The target was a DUF1456 family protein from an unclassified Gilliamella, possibly a single domain of it.

Target sequence: MLFIMQANKIFNNLLHLAGLVETLDVVVELMKKSGYEVSISQIRDWRRSKNSKNYRAVPDYALEVLFNYLFDLKKSNVKNVL

Starting antibody Fv, numbered sequentially along each chain: VH: QVQLQQSGAELVRPGTSVKISCKASGYQVTIYYIGWVKQRPGHGLEWIGDIHHGIEKINYNEKFKGKATLTADTSSSTAYMQLSSLTSEDSAVYFCATNILGRKYWGQGTTLTVSS VL: DIQMTQSSSSFSVSLGDRTTITCKASEDVQDDVAWFQQKPGNAPRLLISGANMLETGVPSRFSGSGSGKDYTLSITSLQTEDVATYYCQQYYGRPKTFGGGTKLEIK

The two are predicted to dock like this:
Amino acid sequence: MLFIMQANKIFNNLLHLAGLVETLDVVVELMKKSGYEVSISQIRDWRRSKNSKNYRAVPDYALEVLFNYLFDLKKSNVKNVL
Amino acid sequence: QVQLQQSGAELVRPGTSVKISCKASGYQVTIYYIGWVKQRPGHGLEWIGDIHHGIEKINYNEKFKGKATLTADTSSSTAYMQLSSLTSEDSAVYFCATNILGRKYWGQGTTLTVSS
Amino acid sequence: DIQMTQSSSSFSVSLGDRTTITCKASEDVQDDVAWFQQKPGNAPRLLISGANMLETGVPSRFSGSGSGKDYTLSITSLQTEDVATYYCQQYYGRPKTFGGGTKLEIK
């Protein structure tokens, strides 16, 4: 189960890379724009290690939404930074 | 090269308002949120609020609701904080800050002095 | 509001020594803790986020640890440029809150 044990850590690292770890309400809005109703409590649980009482495995869509957000930022930055 | 450039020092009278600017260069202000922090000698650091213009989300520390108003202008890539009904308690250094791809960037600070 | 308490307001430390600064949260903040360095006249500088994630460009003599309510910043082999005030911050709850700061001085 090595792949499953890394997913929540990947999600947490994506939050840090996106600069959204301090504003999880923005993550709620990003999920909503992609058609998913999530709560801040769910997002916090997706950041927990497998050994935590409140552990919830991050769903694939949450990783996808956050990764696509970062990918879209890169495309926008290329156009606007230069 | 990411930079946050704040407006210069202000010396103002009690009861007036002031608007502090934070110009983002190297990226567009709509992409990442801008947070604001107050620092007074002997009182440490206080989070005022943050604004993410691109998704139209503004969060305030309840302590600063009615005191601070956060806005942003996309055409100039500038965030603003207006402080109203100024008192001597508002004399402080104010910083804007953002987080871009996991890195924290700070403006240089704006010193506000409220003097009768 | 979540309170962040730094137990010492200042330390005097010899060059080359190891020091630690502690920060206690009033409730579990799930490792959403940052450490900042600030020198007079400057903006704060991020050292550590997520309790233990060293910021790019920060010397490896800085490290963070802790979980739950109890967090620690460690500085090994203290250098003269490490003279500063250090703040912890939690960003788990709103409002985000800072510790009172710890001023580090050289003996």

Nothing here was measured: every structure and every effect on binding is a prediction.

The thing to know about the first round's mutation, light-chain R94Q, is that it left the predicted interaction essentially alone. In CDR-L3, the arginine had formed a salt bridge with target D25 and a hydrogen bond to the backbone of target E22, whereas the shorter, neutral glutamine only brushed both. New heavy-chain contacts, including a hydrogen bond from H52 to target Y69, may have made up the difference. The starting design remained the parent.

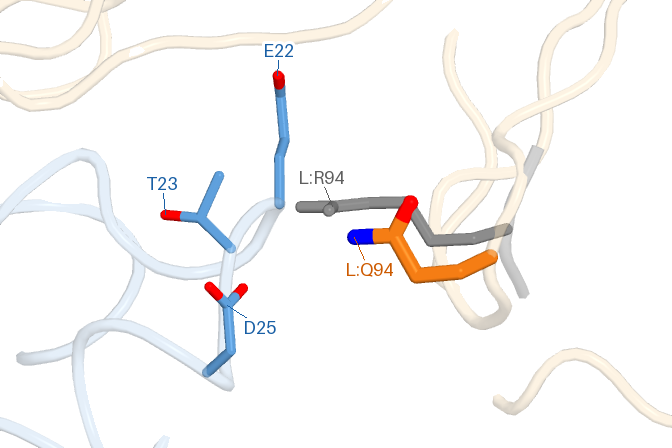
Light-chain R94Q beside target E22, T23 and D25, with the old side chain in gray, the new one in orange and target residues in blue. Only one of the repeated predictions is pictured each time, with dashes for its possible hydrogen bonds; some don't hold up in repeat predictions, and the text doesn't count them.

The second round combined heavy-chain I55L and N99T with light-chain Y91N, and the prediction placed it below the parent. The antibody shifted on the target. In CDR-H2, residue 55 left target V26 and E29 for Y69, and in CDR-H3, residue 99 moved from target G19 to E22. Light-chain N91 hardly reached target E22, where the tyrosine had lain against both V21 and E22. Heavy-chain Y33 also lost its hydrogen bond to target E22. No single mutation could be blamed, and none was kept.

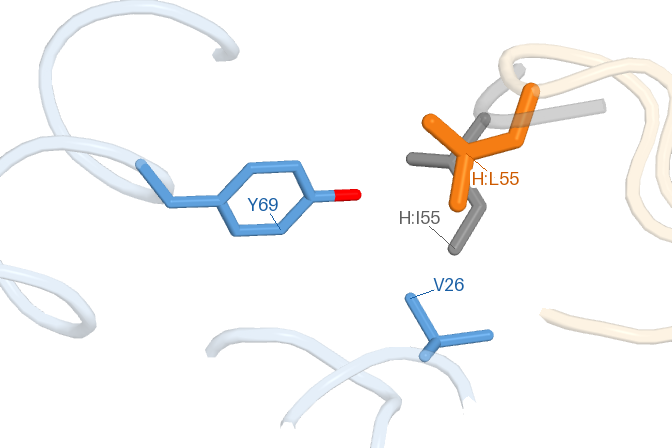
Heavy-chain I55L with target V26 and Y69, the old binder laid onto the new pose.

Introduced in the third round, heavy-chain I31V gave a predicted affinity about equal to the parent's. This CDR-H1 isoleucine had rested on target L73, and valine, one carbon smaller, only grazed target Y69, L73 and N80. The backbone hydrogen bond between heavy-chain G102 and target H16 went too. Neither contact seemed essential, but nothing was gained and I31 stayed.

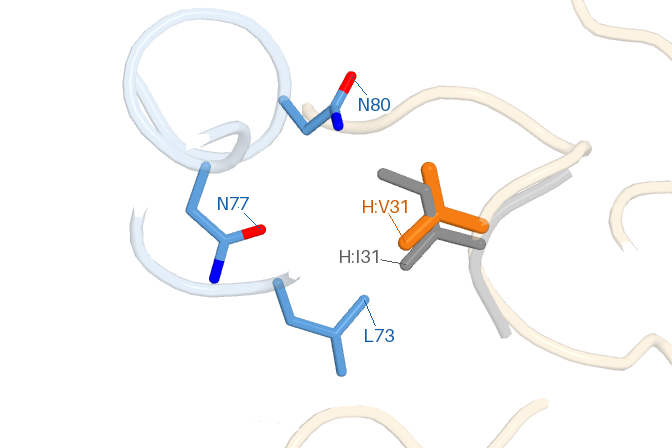
Heavy-chain I31V near target L73, N77 and N80.

Following heavy-chain Q28D and N99D with light-chain R94Y in the fourth round, the modelled complex showed severely impaired binding. No reliable pose emerged, so only the old contacts could be read: heavy-chain Q28 on target N80, heavy-chain N99 on target G19, and light-chain R94 on target E22 and D25. Adding two acids and removing a base plausibly suited this acidic stretch of target poorly, though the mutations could not be separated. All were discarded.

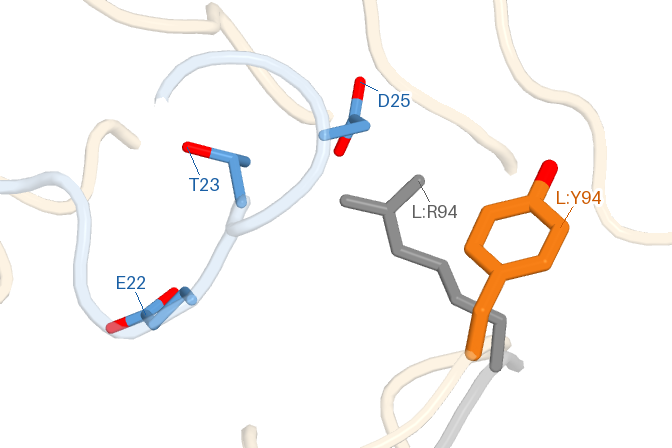
Light-chain R94Y with target E22, T23 and D25, the variant laid onto the earlier design's pose.

In the fifth round, heavy-chain N99H and K104T with light-chain S49D greatly weakened the predicted interaction. Again the antibody could not be placed with confidence. In the parent, heavy-chain N99 had sat against target G19, heavy-chain K104 had made a salt bridge with target E22, and light-chain S49, in the framework, had just reached target H16. Losing the salt bridge while making the binder more negative was one possible cause. The parent stood.

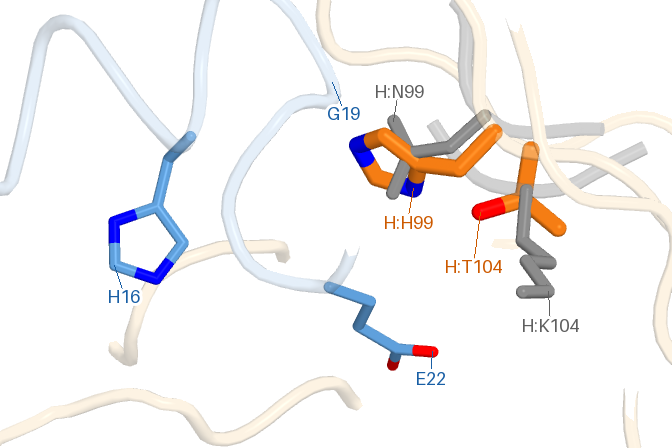
Heavy-chain N99H and K104T near target H16, G19 and E22.

Heavy-chain L101F, in the sixth round, came out above the parent in predicted binding. The CDR-H3 leucine had made only glancing contact with target H16, L17 and L70, but phenylalanine packed against target L70, L73 and K74. Its broad ring probably covered a hydrophobic helical surface that leucine could scarcely reach. Heavy-chain Y27 also picked up target N77, and heavy-chain H52 packed against and hydrogen-bonded to target Y69. This variant became the parent.

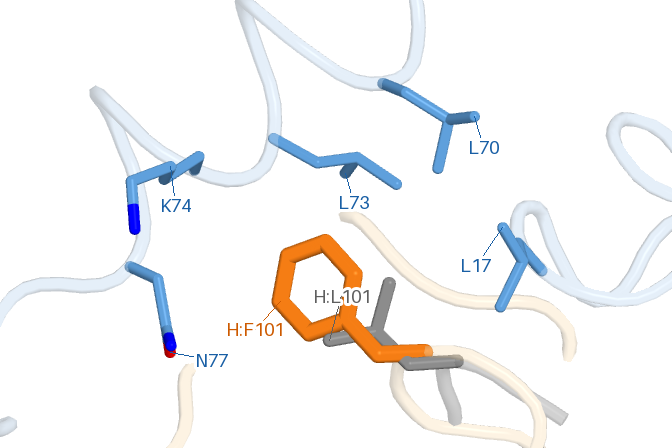
Heavy-chain L101F among target L17, L70, L73, K74 and N77.

Introduced together in the seventh round, heavy-chain I55P and F101I and light-chain D32Y gave a badly compromised predicted affinity. There was no trustworthy pose to inspect. The mutations replaced the heavy-chain isoleucine lying on target V26, E29 and L30, took away the newly placed ring, and removed the salt bridge from light-chain D32, in CDR-L1, to target R47. Proline may also have distorted CDR-H2. Any of these could have mattered, and the set was dropped.

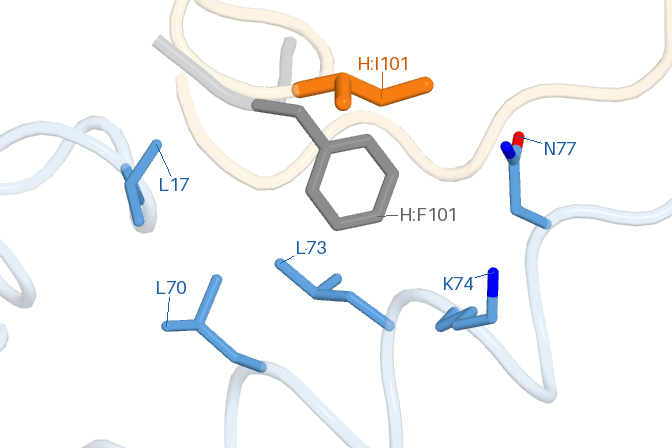
Heavy-chain F101I with target L17, L70, L73, K74 and N77, the variant laid onto the earlier design's pose.

Following heavy-chain N99L in the eighth round, the complex showed impaired binding in the prediction. Leucine kept the asparagine's contact with target G19 and added E22, and heavy-chain F101 gained a backbone hydrogen bond to target L17. However, F101 came off target L73, and the heavy-chain packing of Y27 on target N77 and H52 on target Y69 disappeared. A nonpolar group beside a carboxylate may have been unfavorable, or it may have displaced the loop. Asparagine stayed, and since threonine, aspartate and histidine had also appeared only in poorer designs, the position looked selective.

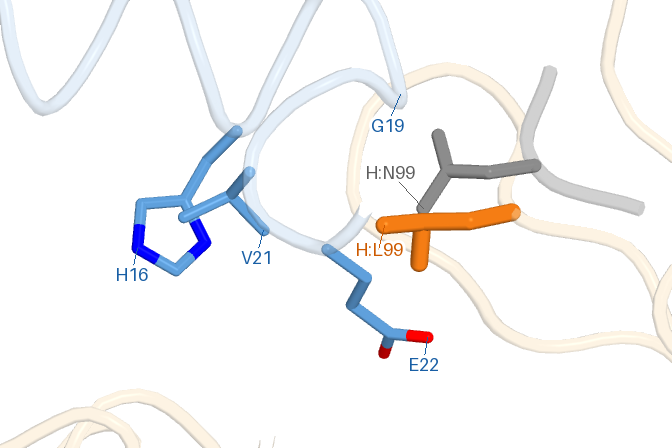
Heavy-chain N99L near target H16, G19, V21 and E22.

The thing to know about light-chain Y91V, in the ninth round, is that it strengthened the predicted interaction. Tyrosine had packed against target V21 and E22, and valine kept only E22. The pose shifted, bringing heavy-chain Y33 onto target D25 and V26 with a hydrogen bond to D25. Some heavy-chain packing was given up, including Y32 on target L73 and H52 on target V26. A compact, nonpolar side chain seemed to let the antibody settle more favorably, although the earlier combination containing Y91N cautioned against crediting size alone. This became the new parent.

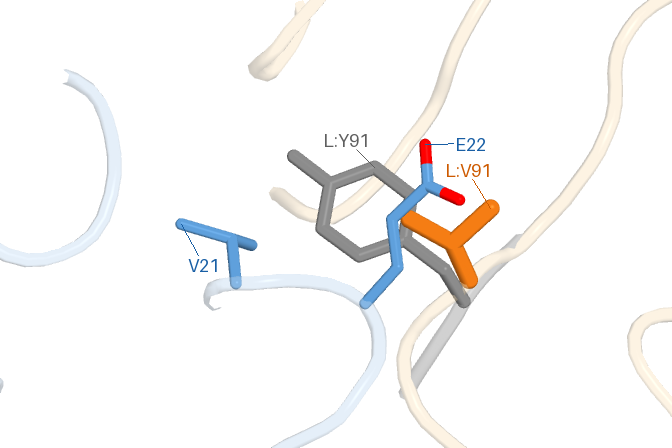
Light-chain Y91V beside target V21 and E22.

The tenth round's prediction placed heavy-chain Y27I level with the parent. In the shifted pose, this CDR-H1 tyrosine had no lasting contact with the target, and isoleucine made none either, which probably explained the indifference. The tyrosine was retained.

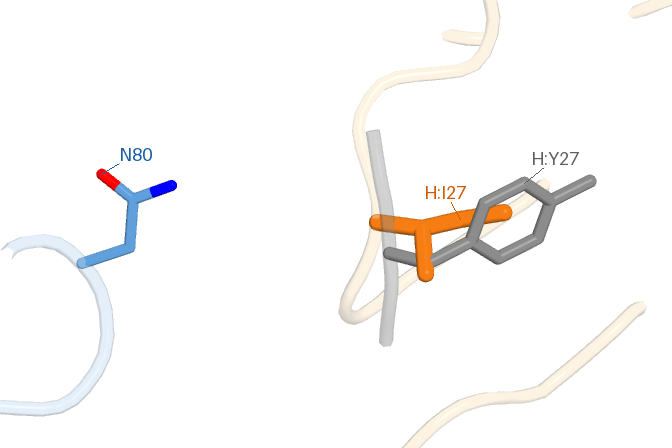
Heavy-chain Y27I shown with target N80.

Introduced in the eleventh round, heavy-chain G26L and Y33L with light-chain V91N gave a far lower predicted affinity. Heavy-chain L33 still met target T23 but lacked the tyrosine's packing on D25 and V26 and its hydrogen bond to D25. Heavy-chain L26 made no persistent contact where glycine had skimmed target K79, and light-chain N91 stayed against target E22. The pose moved, and the light chain lost Q30's hydrogen bond to the target R44 backbone and M53's contact with target H16. The missing tyrosine was a natural suspect, but N91 had now appeared in two poorer designs. Nothing was carried forward.

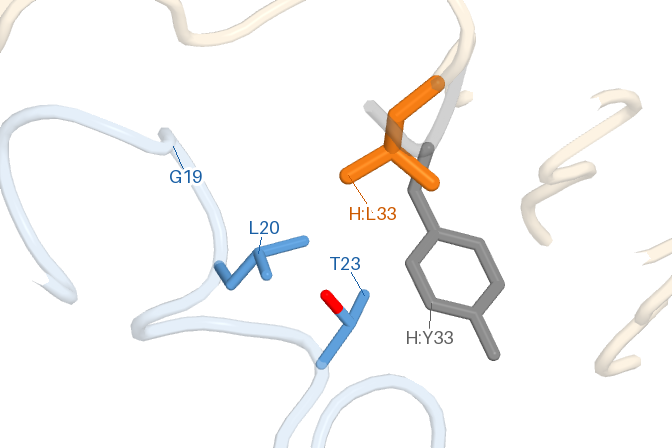
Heavy-chain Y33L with target G19, L20 and T23, the old binder laid onto the new pose.

Following heavy-chain I55L with light-chain M53R and K96H in the twelfth round, the modelled complex showed improved binding. In CDR-L2, methionine had simply leaned on target H16, while arginine kept that packing and added hydrogen bonds to target N13 and H16. Light-chain H96 preserved the lysine's packing and backbone hydrogen bond at target E22, but not its salt bridge. Heavy-chain L55 sat on target V26 and E29, as isoleucine had. The arginine's long reach and polar tip offered the most visible explanation, though it was never tested alone. All three mutations passed into the parent.

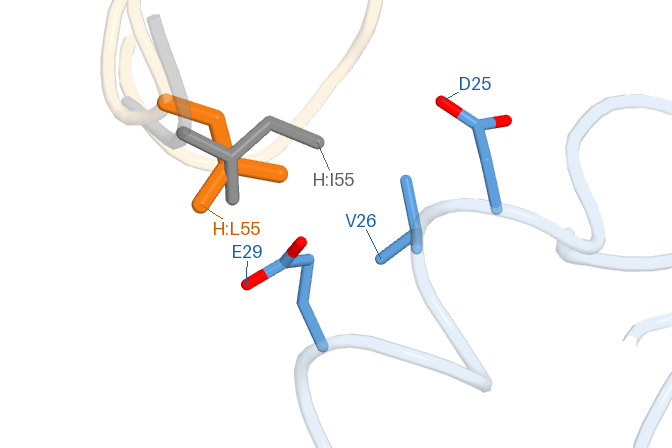
Heavy-chain I55L beside target D25, V26 and E29.

In the thirteenth round, heavy-chain G102L left the predicted interaction much as it was. Glycine had only skirted target H16 through G19, and leucine packed against H16 and L17. There was evidently room for a side chain, but the contacts did not explain why it brought no benefit. Glycine stayed.

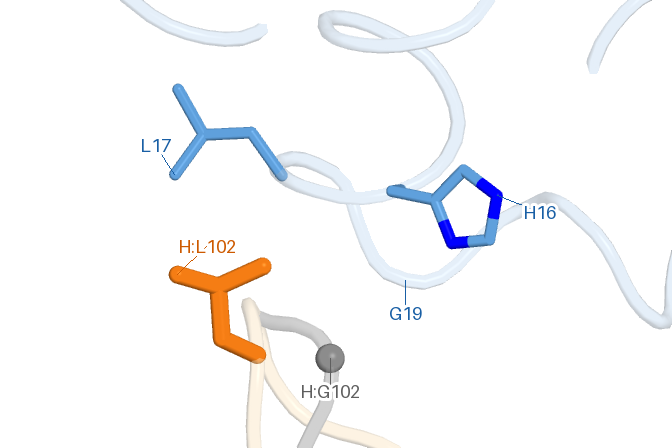
Heavy-chain G102L near target H16, L17 and G19.

Heavy-chain F101W, in the fourteenth round, was computed to bind about as well as the parent. Phenylalanine had been covering target L70 and L73, and tryptophan extended this to L17 and K74. The patch apparently accepted either aromatic, with little more to gain from the larger one, so F101 was kept.

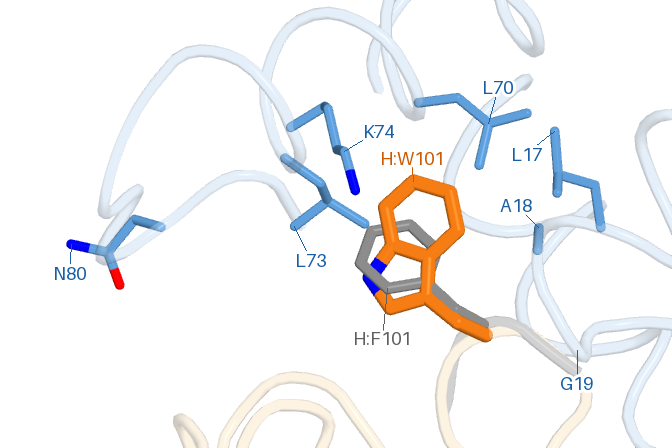
Heavy-chain F101W among target L17, A18, G19, L70, L73, K74 and N80.

Introduced in the fifteenth round, heavy-chain Y32F and K104F with light-chain R94Y sharply reduced the predicted affinity. Heavy-chain F32 packed on target L73 and V78, where tyrosine had made little contact. But heavy-chain F104 gave up the salt bridge to target E22, and light-chain Y94 traded the one to target D25 for packing and a hydrogen bond. Heavy-chain Y33 also swung from target D25 and V26 toward E22. With light-chain K96 already gone, stripping two more positive charges from this acidic loop and helix was a plausible cause, though unproven. The variant was set aside.

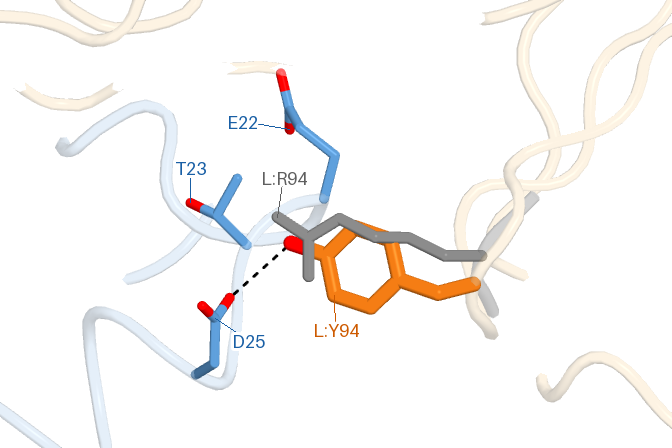
Light-chain R94Y beside target E22, T23 and D25.

The best design was therefore the one from the twelfth round, carrying heavy-chain I55L and L101F and light-chain M53R, Y91V and K96H. It was predicted to bind far better than the start, with a confidently modelled interface.

Final sequence: VH: QVQLQQSGAELVRPGTSVKISCKASGYQVTIYYIGWVKQRPGHGLEWIGDIHHGLEKINYNEKFKGKATLTADTSSSTAYMQLSSLTSEDSAVYFCATNIFGRKYWGQGTTLTVSS VL: DIQMTQSSSSFSVSLGDRTTITCKASEDVQDDVAWFQQKPGNAPRLLISGANRLETGVPSRFSGSGSGKDYTLSITSLQTEDVATYYCQQVYGRPHTFGGGTKLEIK

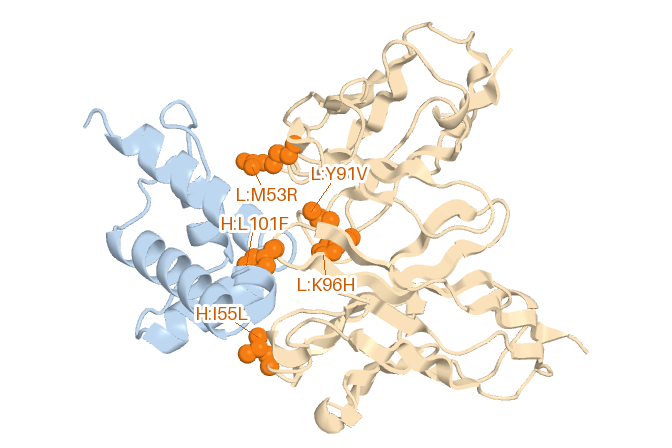
The whole final complex, with the target in pale blue, the binder in pale orange and side chains that differ from the start as orange spheres.

Overall, the predictions favored an aromatic ring at heavy-chain 101 over target L70 and L73, and a compact valine at light-chain 91 against target E22. Those were the two gains traced to single mutations. Around target E22 and D25, they favored polar and basic partners: heavy-chain N99 and K104 and light-chain H96 for E22, and heavy-chain Y33 and light-chain R94 for D25. The best model also had an aliphatic residue at heavy-chain 55 on target V26 and E29, heavy-chain K57 paired with target E29, light-chain R53 hydrogen-bonded to target N13 and H16, light-chain D32 paired with target R47, and light-chain Q30 and Y92 holding target R44.

The predictions argued against replacing heavy-chain N99 and, less certainly, against combinations that removed heavy-chain Y33 or K104 or light-chain D32, added acids, or put asparagine at light-chain 91 or tyrosine at light-chain 94. Extra bulk at heavy-chain 102, or beyond phenylalanine at 101, added contacts without improving predicted binding.